# Redesigning a minibinder against a LysM domain-containing protein

The target, a LysM domain-containing protein from Micrococcales (possibly a single domain of it): MHPPAPVARLVTGPSAPASTEVVVHRGDSLWTIARRDLGPGATDTEVAAAWPHWYAANRDVIGPDPDLLRPGQRLRAPVGAHP

The starting binder, 94 residues long: MSEEERRRIRRAVEEFIDRVIEILRENGIEVRLKSEEERELAGGPVSMWIVRLELPDGKELELFIPYIREGDKWVLVATAYTPEGLSLEIEGEI

Predicted structure:
């Protein structure tokens, strides 16, 4: 059985700076932060699509390990996080 | 997750990587696969592949491929970033 073909699009261009900051709380992860930003109706697929944008926008604050968040870190919400 | 499902996901991830490389080449961006690793994400119900591709100038492109069970299938969403802010999104199912 063959998997279905991926659907792809290339998105390029300048990003507007994000204006909203989120402070990391004890127990937070990029997953929980992304879910909270999307709201209570967000599906797991929507959260999975959103959280790489959170990591990429804050790569220099978070570092090379996306699981290593510290309480008190200030993260910027990514521009264009909505699919 | 069964061993069979893990093998299917691995194959699907490799097809996604090949597809991403193909798309980049179609857009004039040559890349080489540098590394790949699978990680469980803290706080979420999802595992993710992190793939690093090498650009011709020696810089890296990071590709993030979370995969999620959705009903009877697995959904993969690949997002790629450069330090300059280029992004690419690909969605697939298995």
């Amino acid at each position: 059985m063959h998997p279905p073909a991926p659907v792809a699009r290339l998105v390029t261009g300048p990003s507007a700076p994000a204006s909203t900051e989120v402070v990391v709380h004890r127990g937070d992860s990029l997953w929980t932060i992304a879910r909270r930003d999307l709201g209570p109706g967000a599906t797991d697929t929507e959260v999975a699509a959103a959280w790489p944008h959170w990591y990429a926008a804050n790569r220099d604050v978070i570092g090379p390990d996306p699981d290593l968040l510290r309480p008190g870190q200030r993260l910027r919400a990514p521009v264009g996080a909505h699919p | 997750m069964s061993e069979e499902e893990r093998r299917r996901i691995r194959r699907a991830v490799e097809e996604f990587i090949d597809r991403v490389i193909e798309i980049l080449r179609e857009n004039g961006i040559e890349v080489r696969l540098k590394s790949e690793e699978e990680r469980e994400l803290a706080g979420g119900p999802v595992s993710m592949w992190i793939v690093r591709l090498e650009l011709p100038d020696g810089k890296e492109l990071e590709l993030f491929i979370p995969y999620i069970r959705e009903g009877d299938k697995w959904v993969l969403v690949a997002t790629a970033y450069t330090p300059e802010g280029l992004s690419l999104e690909i969605e697939g199912e298995i």

The binder lays its sheet across a helical face of the target that includes A48, W51, P52, H53 and Y55. A binder loop reaches target W31 and D67, while the binder's last strand runs beside target R9 to T12. All structures here are computed models, and the outcomes are predicted from them rather than measured. Below, residues belong to the binder unless marked as the target's.

## Step 1: M48->Y, L86->Q, G92->Y

With M48->Y, L86->Q and G92->Y, the modelled interaction gets stronger. In strand 2, Y48 keeps methionine's contact with target W51 and adds a hydrogen bond to target D67, a plausible use of both ring and hydroxyl. In strand 5, position 86 lets go of target T12, while Y92 settles against target P6. All three changes enter the running best.

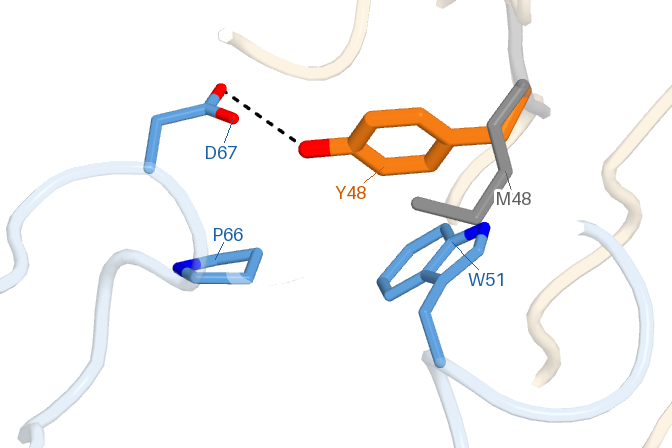
M48->Y beside target W51, P66 and D67, with the old side chain gray, the new one orange and target residues blue. The close-ups each come from a single predicted structure, whose polar contacts are dashed; the description keeps to bonds found in a majority of the models.

## Step 2: R39->A, R52->Y, F64->L, P66->F

Together, R39->A, R52->Y, F64->L and P66->F are predicted to be harmful. Alanine removes the salt bridges from strand 1 to target D65 and D67. In strand 3, L64 loses target P52, and F66 gives up target A48 and W51. Position 52 still only grazes the target. Lost charge pairing and poorer packing may both contribute, and the set is dropped.

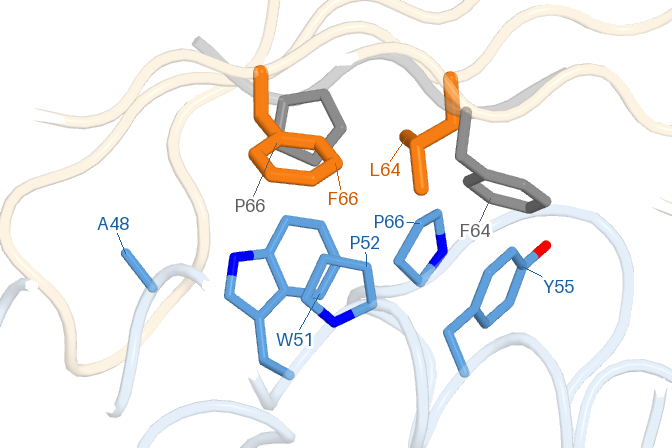
F64->L and P66->F with target A48, W51, P52 and Y55.

## Step 3: R39->W, I68->T

The modelled interaction weakens with R39->W and I68->T. Tryptophan, like alanine, cannot form salt bridges to the target's aspartates. In strand 3, T68 stays against target D44 and hydrogen-bonds to target T45. Losing R39 is the common thread with step 2, suggesting that its charge matters. Neither change is kept.

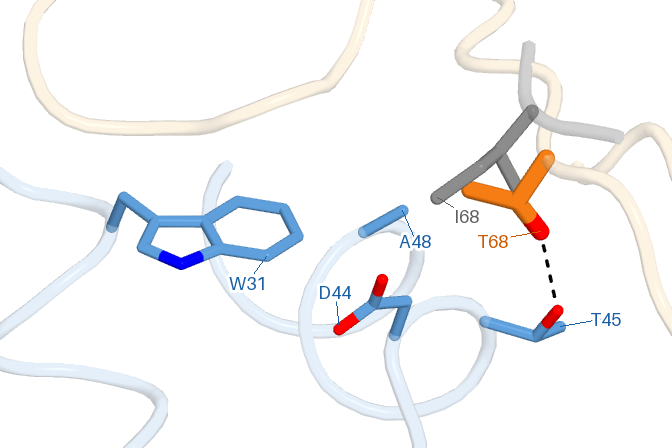
I68->T near target W31, D44, T45 and A48.

## Step 4: E40->R, Y81->F, G85->K, E91->D

The changes E40->R, Y81->F, G85->K and E91->D are predicted to be harmless, though no gain. In strand 4, F81 sheds tyrosine's hydrogen bonds but still covers target P52, H53 and A56, so the hydroxyl appears dispensable. D91 loses a salt bridge to target R9, and R40 and K85 merely brush the surface. The running best stands.

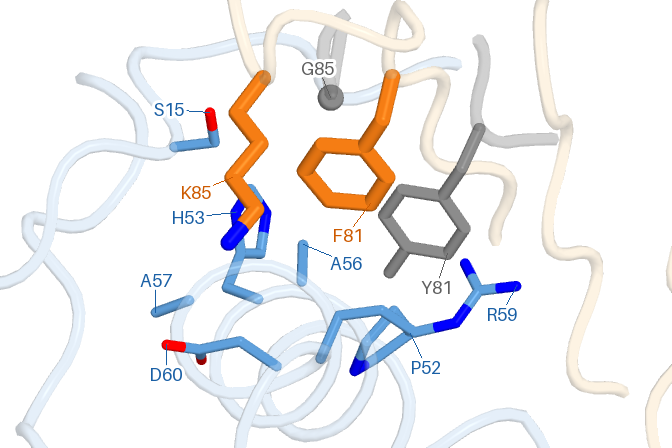
Y81->F and G85->K with target S15, P52, H53, A56 and D60.

## Step 5: G44->M, Y81->F

Pairing G44->M with Y81->F strengthens the modelled interaction. In the loop, glycine hardly reaches target W31, whereas methionine lays a flexible, nonpolar side chain against it. F81 packs as in step 4. That neutral result makes M44 the likelier source of the gain, although it is not tested alone. Both changes carry forward.

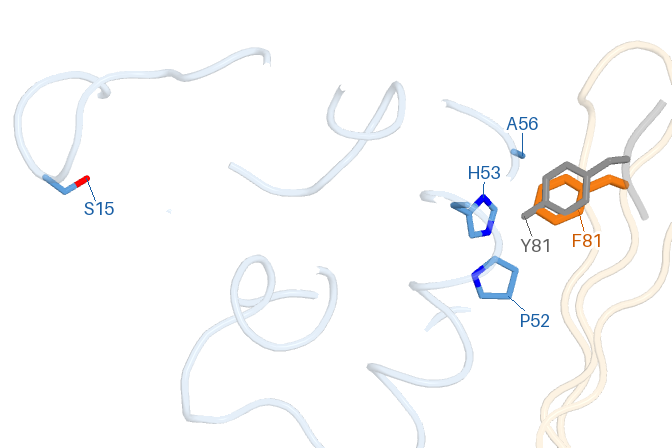
Y81->F beside target S15, P52, H53 and A56.

## Step 6: E40->F, E70->Y

The combination of E40->F and E70->Y is predicted to be harmful and is set aside. Loop residue 70 loses its hydrogen bond to target T45, and position 40 remains at the fringe of target D67. Neither ring finds a steady partner, so the pair may simply trade charged surface for exposed hydrophobic bulk.

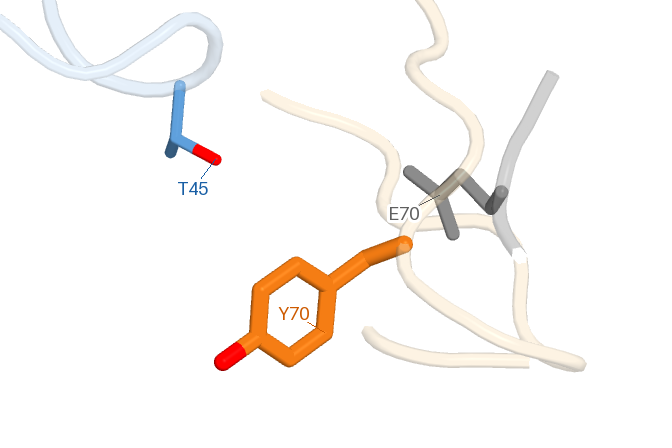
E70->Y near target T45.

## Step 7: E62->D, F81->I, E89->P

After E62->D, F81->I and E89->P, the modelled interaction is weaker, and the binder shifts on the target. D62 retains the salt bridge to target R59, but I81 holds only target A56, leaving target P52 and H53. P89 touches target H53 without glutamate's hydrogen bond. Losing the broad ring and placing proline in a strand are both plausible costs. Nothing is kept.

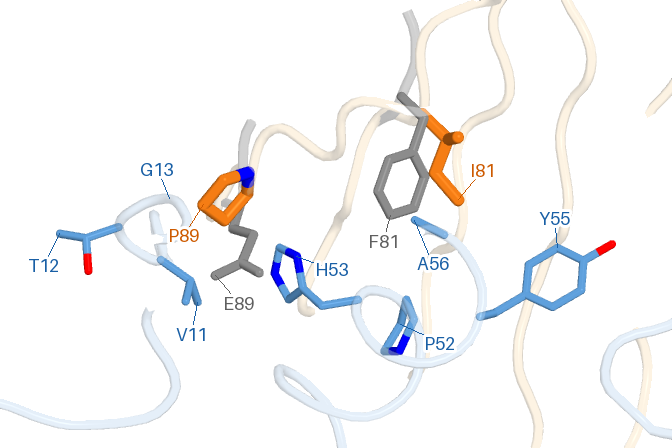
E89->P and F81->I near target V11, P52, H53 and A56, with the old binder laid onto the new pose.

## Step 8: M44->E, P66->K, E89->A

The modelled interaction gets much weaker with M44->E, P66->K and E89->A. E44 still meets target W31, and K66 exchanges target W51 for that same tryptophan. Charges now occupy a largely nonpolar patch, where shedding water is probably costly. A89 loses the hydrogen bond to target H53 but pairs its backbone with target R9. The set is discarded.

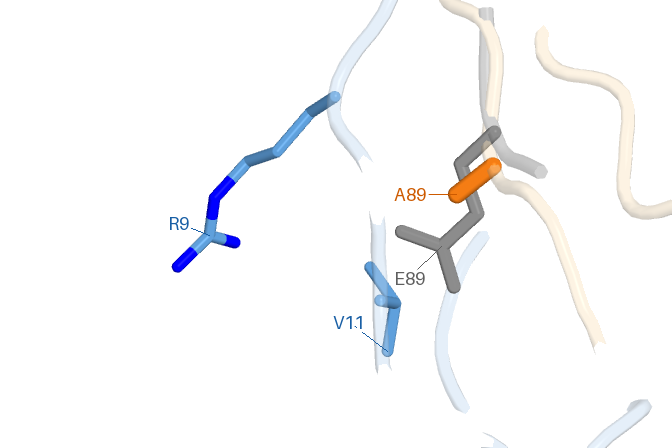
E89->A beside target R9 and V11, with the old binder laid onto the new pose.

## Step 9: Y48->E, E70->D

Making Y48->E and E70->D is predicted to be very harmful, and both are dropped. The model cannot place this variant reliably, so its contacts are unknown. In the running best, Y48 lies against target W51 and bonds to target D67. Glutamate there would presumably sacrifice the ring packing and repel the aspartate.

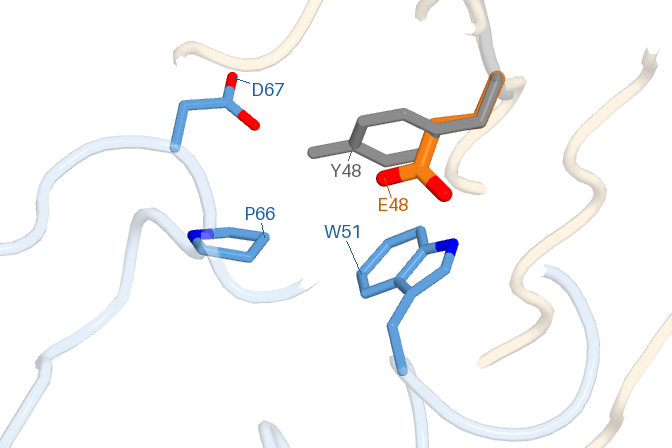
Y48->E near target W51, P66 and D67, with the variant laid onto the earlier design's pose.

## Step 10: S87->G, E91->K

With S87->G and E91->K, the modelled interaction weakens. Both strand 5 positions begin with only glancing contacts. K91 remains peripheral, while G87 and E89 gain backbone hydrogen bonds to target V11 and R9, respectively. These contacts do not explain the decline, and the running best is unchanged.

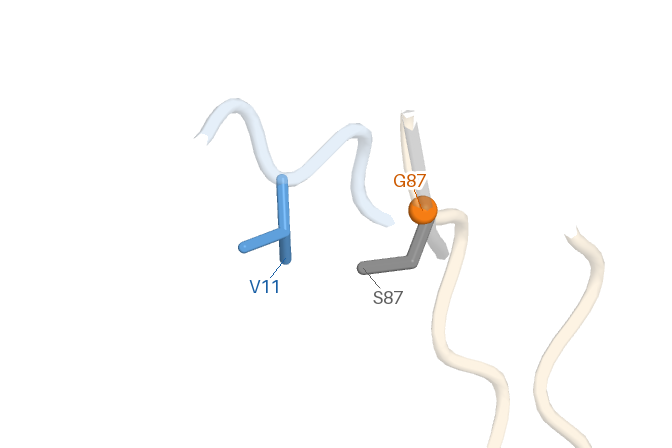
S87->G beside target V11, with the old binder laid onto the new pose.

## Step 11: R19->L, L41->F, I68->L, L88->I

The set R19->L, L41->F, I68->L and L88->I is predicted to be helpful. Position 41 withdraws from target W31 and W51, but M44 extends to target L30 and W51, and the G43 backbone bonds to target D67. L68 keeps target D44 and A48 while exchanging target W31 for T45. Positions 19 and 88 have no steady target contact before or after. A better-seated loop may explain the gain, and all four changes stay.

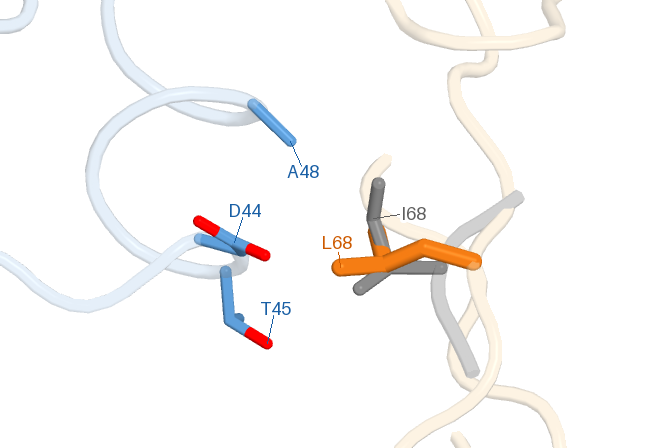
I68->L with target D44, T45 and A48, the old binder laid onto the new pose.

## Step 12: V46->T, E62->I, P66->N, E89->M

Introducing V46->T, E62->I, P66->N and E89->M weakens the modelled interaction. The more polar T46 leaves target W31, and I62 forfeits the salt bridge to target R59. M89 trades polar bonds with target R9 and H53 for contact with target A49. N66 gains a hydrogen bond to target W51, apparently too little compensation. None is retained.

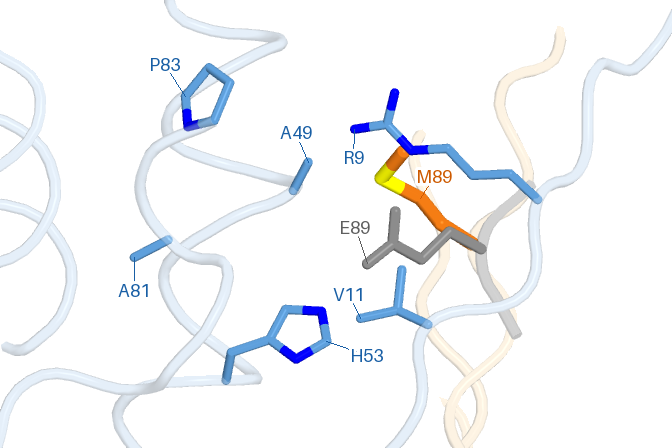
E89->M among target R9, V11, A49 and H53.

## Step 13: I50->V, S87->Q, E91->T

A much weaker modelled interaction follows I50->V, S87->Q and E91->T. In strand 2, the shorter V50 no longer reaches target P66, and the loop loses contacts with target L30 and D67. These losses may outweigh the new hydrogen bonds from Q87 to target V11 and H53. T91 only skims the target. The running best stands.

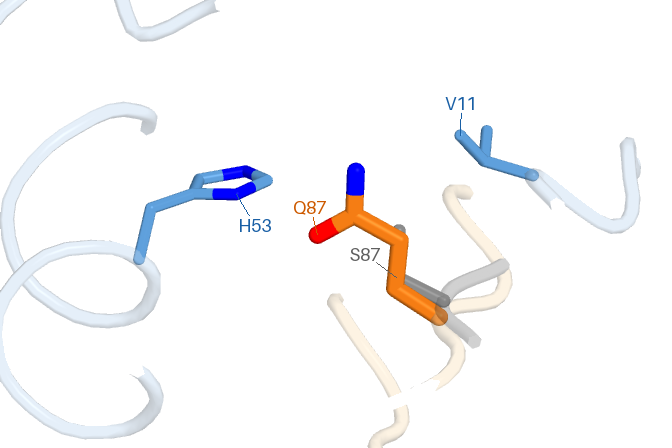
S87->Q beside target V11 and H53.

## Step 14: M44->I, Y48->A, Q86->L, S87->E

Collectively, M44->I, Y48->A, Q86->L and S87->E are predicted to be harmful. Branched I44 keeps target W31 and W51 but lacks methionine's reach to target L30 and P66. Alanine at 48 scarcely meets target W51 and loses target D67. L86 and E87 pick up target L10 and V11, which seems a poor exchange for central packing. The changes are dropped.

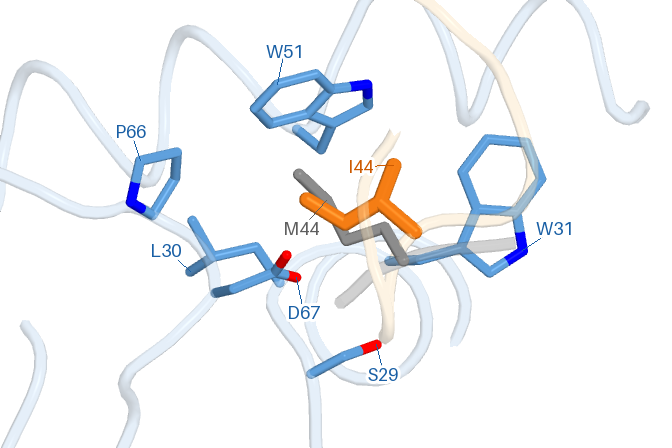
M44->I with target L30, W31, W51 and P66.

## Step 15: E36->I, E70->P

The modelled interaction becomes far weaker with E36->I and E70->P, so the pair is rejected. P70 lacks the hydrogen bond to target T45, and residues 42 to 44 lose contacts with target D67 and L30. Position 36, in strand 1, has no steady target contact in either form, so any effect it has is probably indirect.

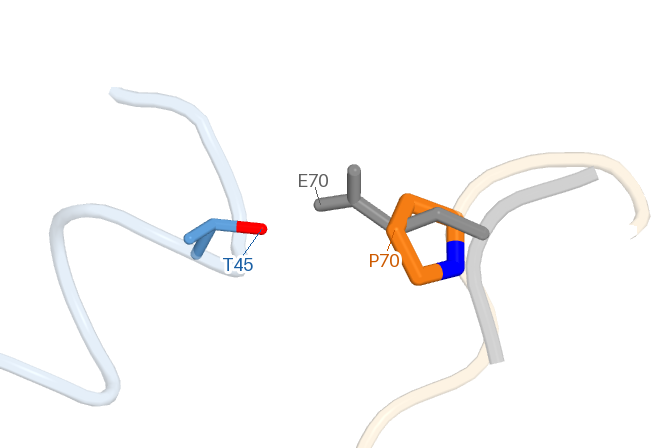
E70->P near target T45.

## Step 16: E70->P, E91->T

Combining E70->P with E91->T is predicted to be helpful, and both are kept. P70 again gives up the bond to target T45, and position 91 loses its faint contact with that residue. The contacts do not explain the gain, though proline might stiffen its loop. Each change appears earlier in a harmful set, which casts suspicion on its partners there.

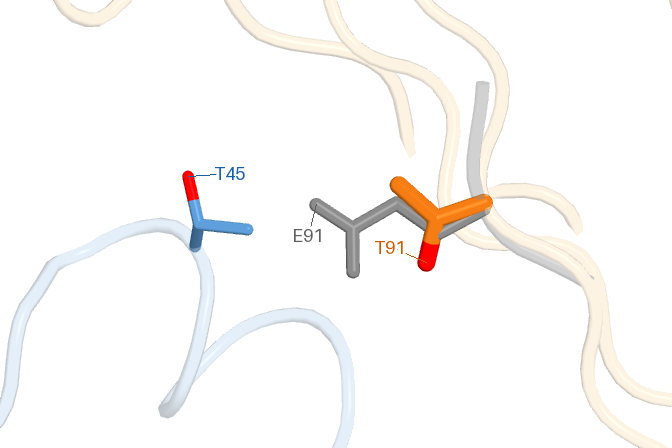
E91->T near target T45.

## The final design

The design from step 16 is the best overall, with a confidently modelled interface and a far stronger predicted interaction than the start. It carries R19->L, L41->F, G44->M, M48->Y, I68->L, E70->P, Y81->F, L86->Q, L88->I, E91->T and G92->Y.

Its sequence: MSEEERRRIRRAVEEFIDLVIEILRENGIEVRLKSEEEREFAGMPVSYWIVRLELPDGKELELFIPYLRPGDKWVLVATAFTPEGQSIEITYEI

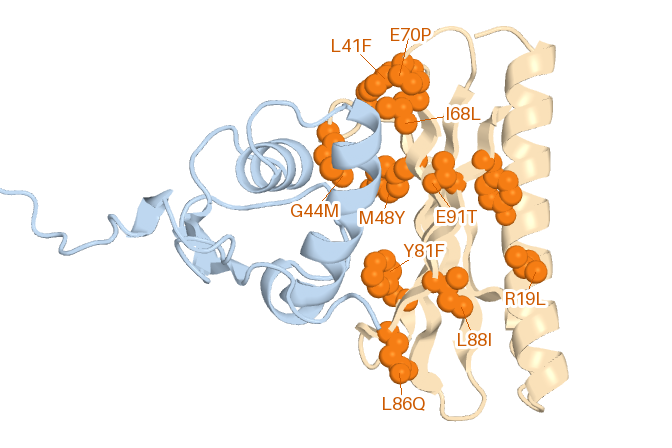
The final complex, with the target pale blue, the binder pale orange and side chains that differ from the start as orange spheres.

## What this target wants from a binder

The predictions favor nonpolar cover for target W31 and W51: a long, flexible M44, supported by P45 and V46, and a tyrosine at 48 that also hydrogen-bonds to target D67. Across the target's helical face they favor aromatic rings at 64 and 81 and aliphatic P66, L68 and V77, with I50 reaching target P66 nearby. At the rim they favor complementary charges, R39 facing target D65 and D67, and E62 facing target R59.

Because changes come in groups, these assignments remain inferences. The predictions argue against charges at 44, 48 or 66, trimming side chains at 48, 50, 64 or 81, and removing the rim salt bridges. Extra backbone pairing along strand 5 is not expected to make up for such losses.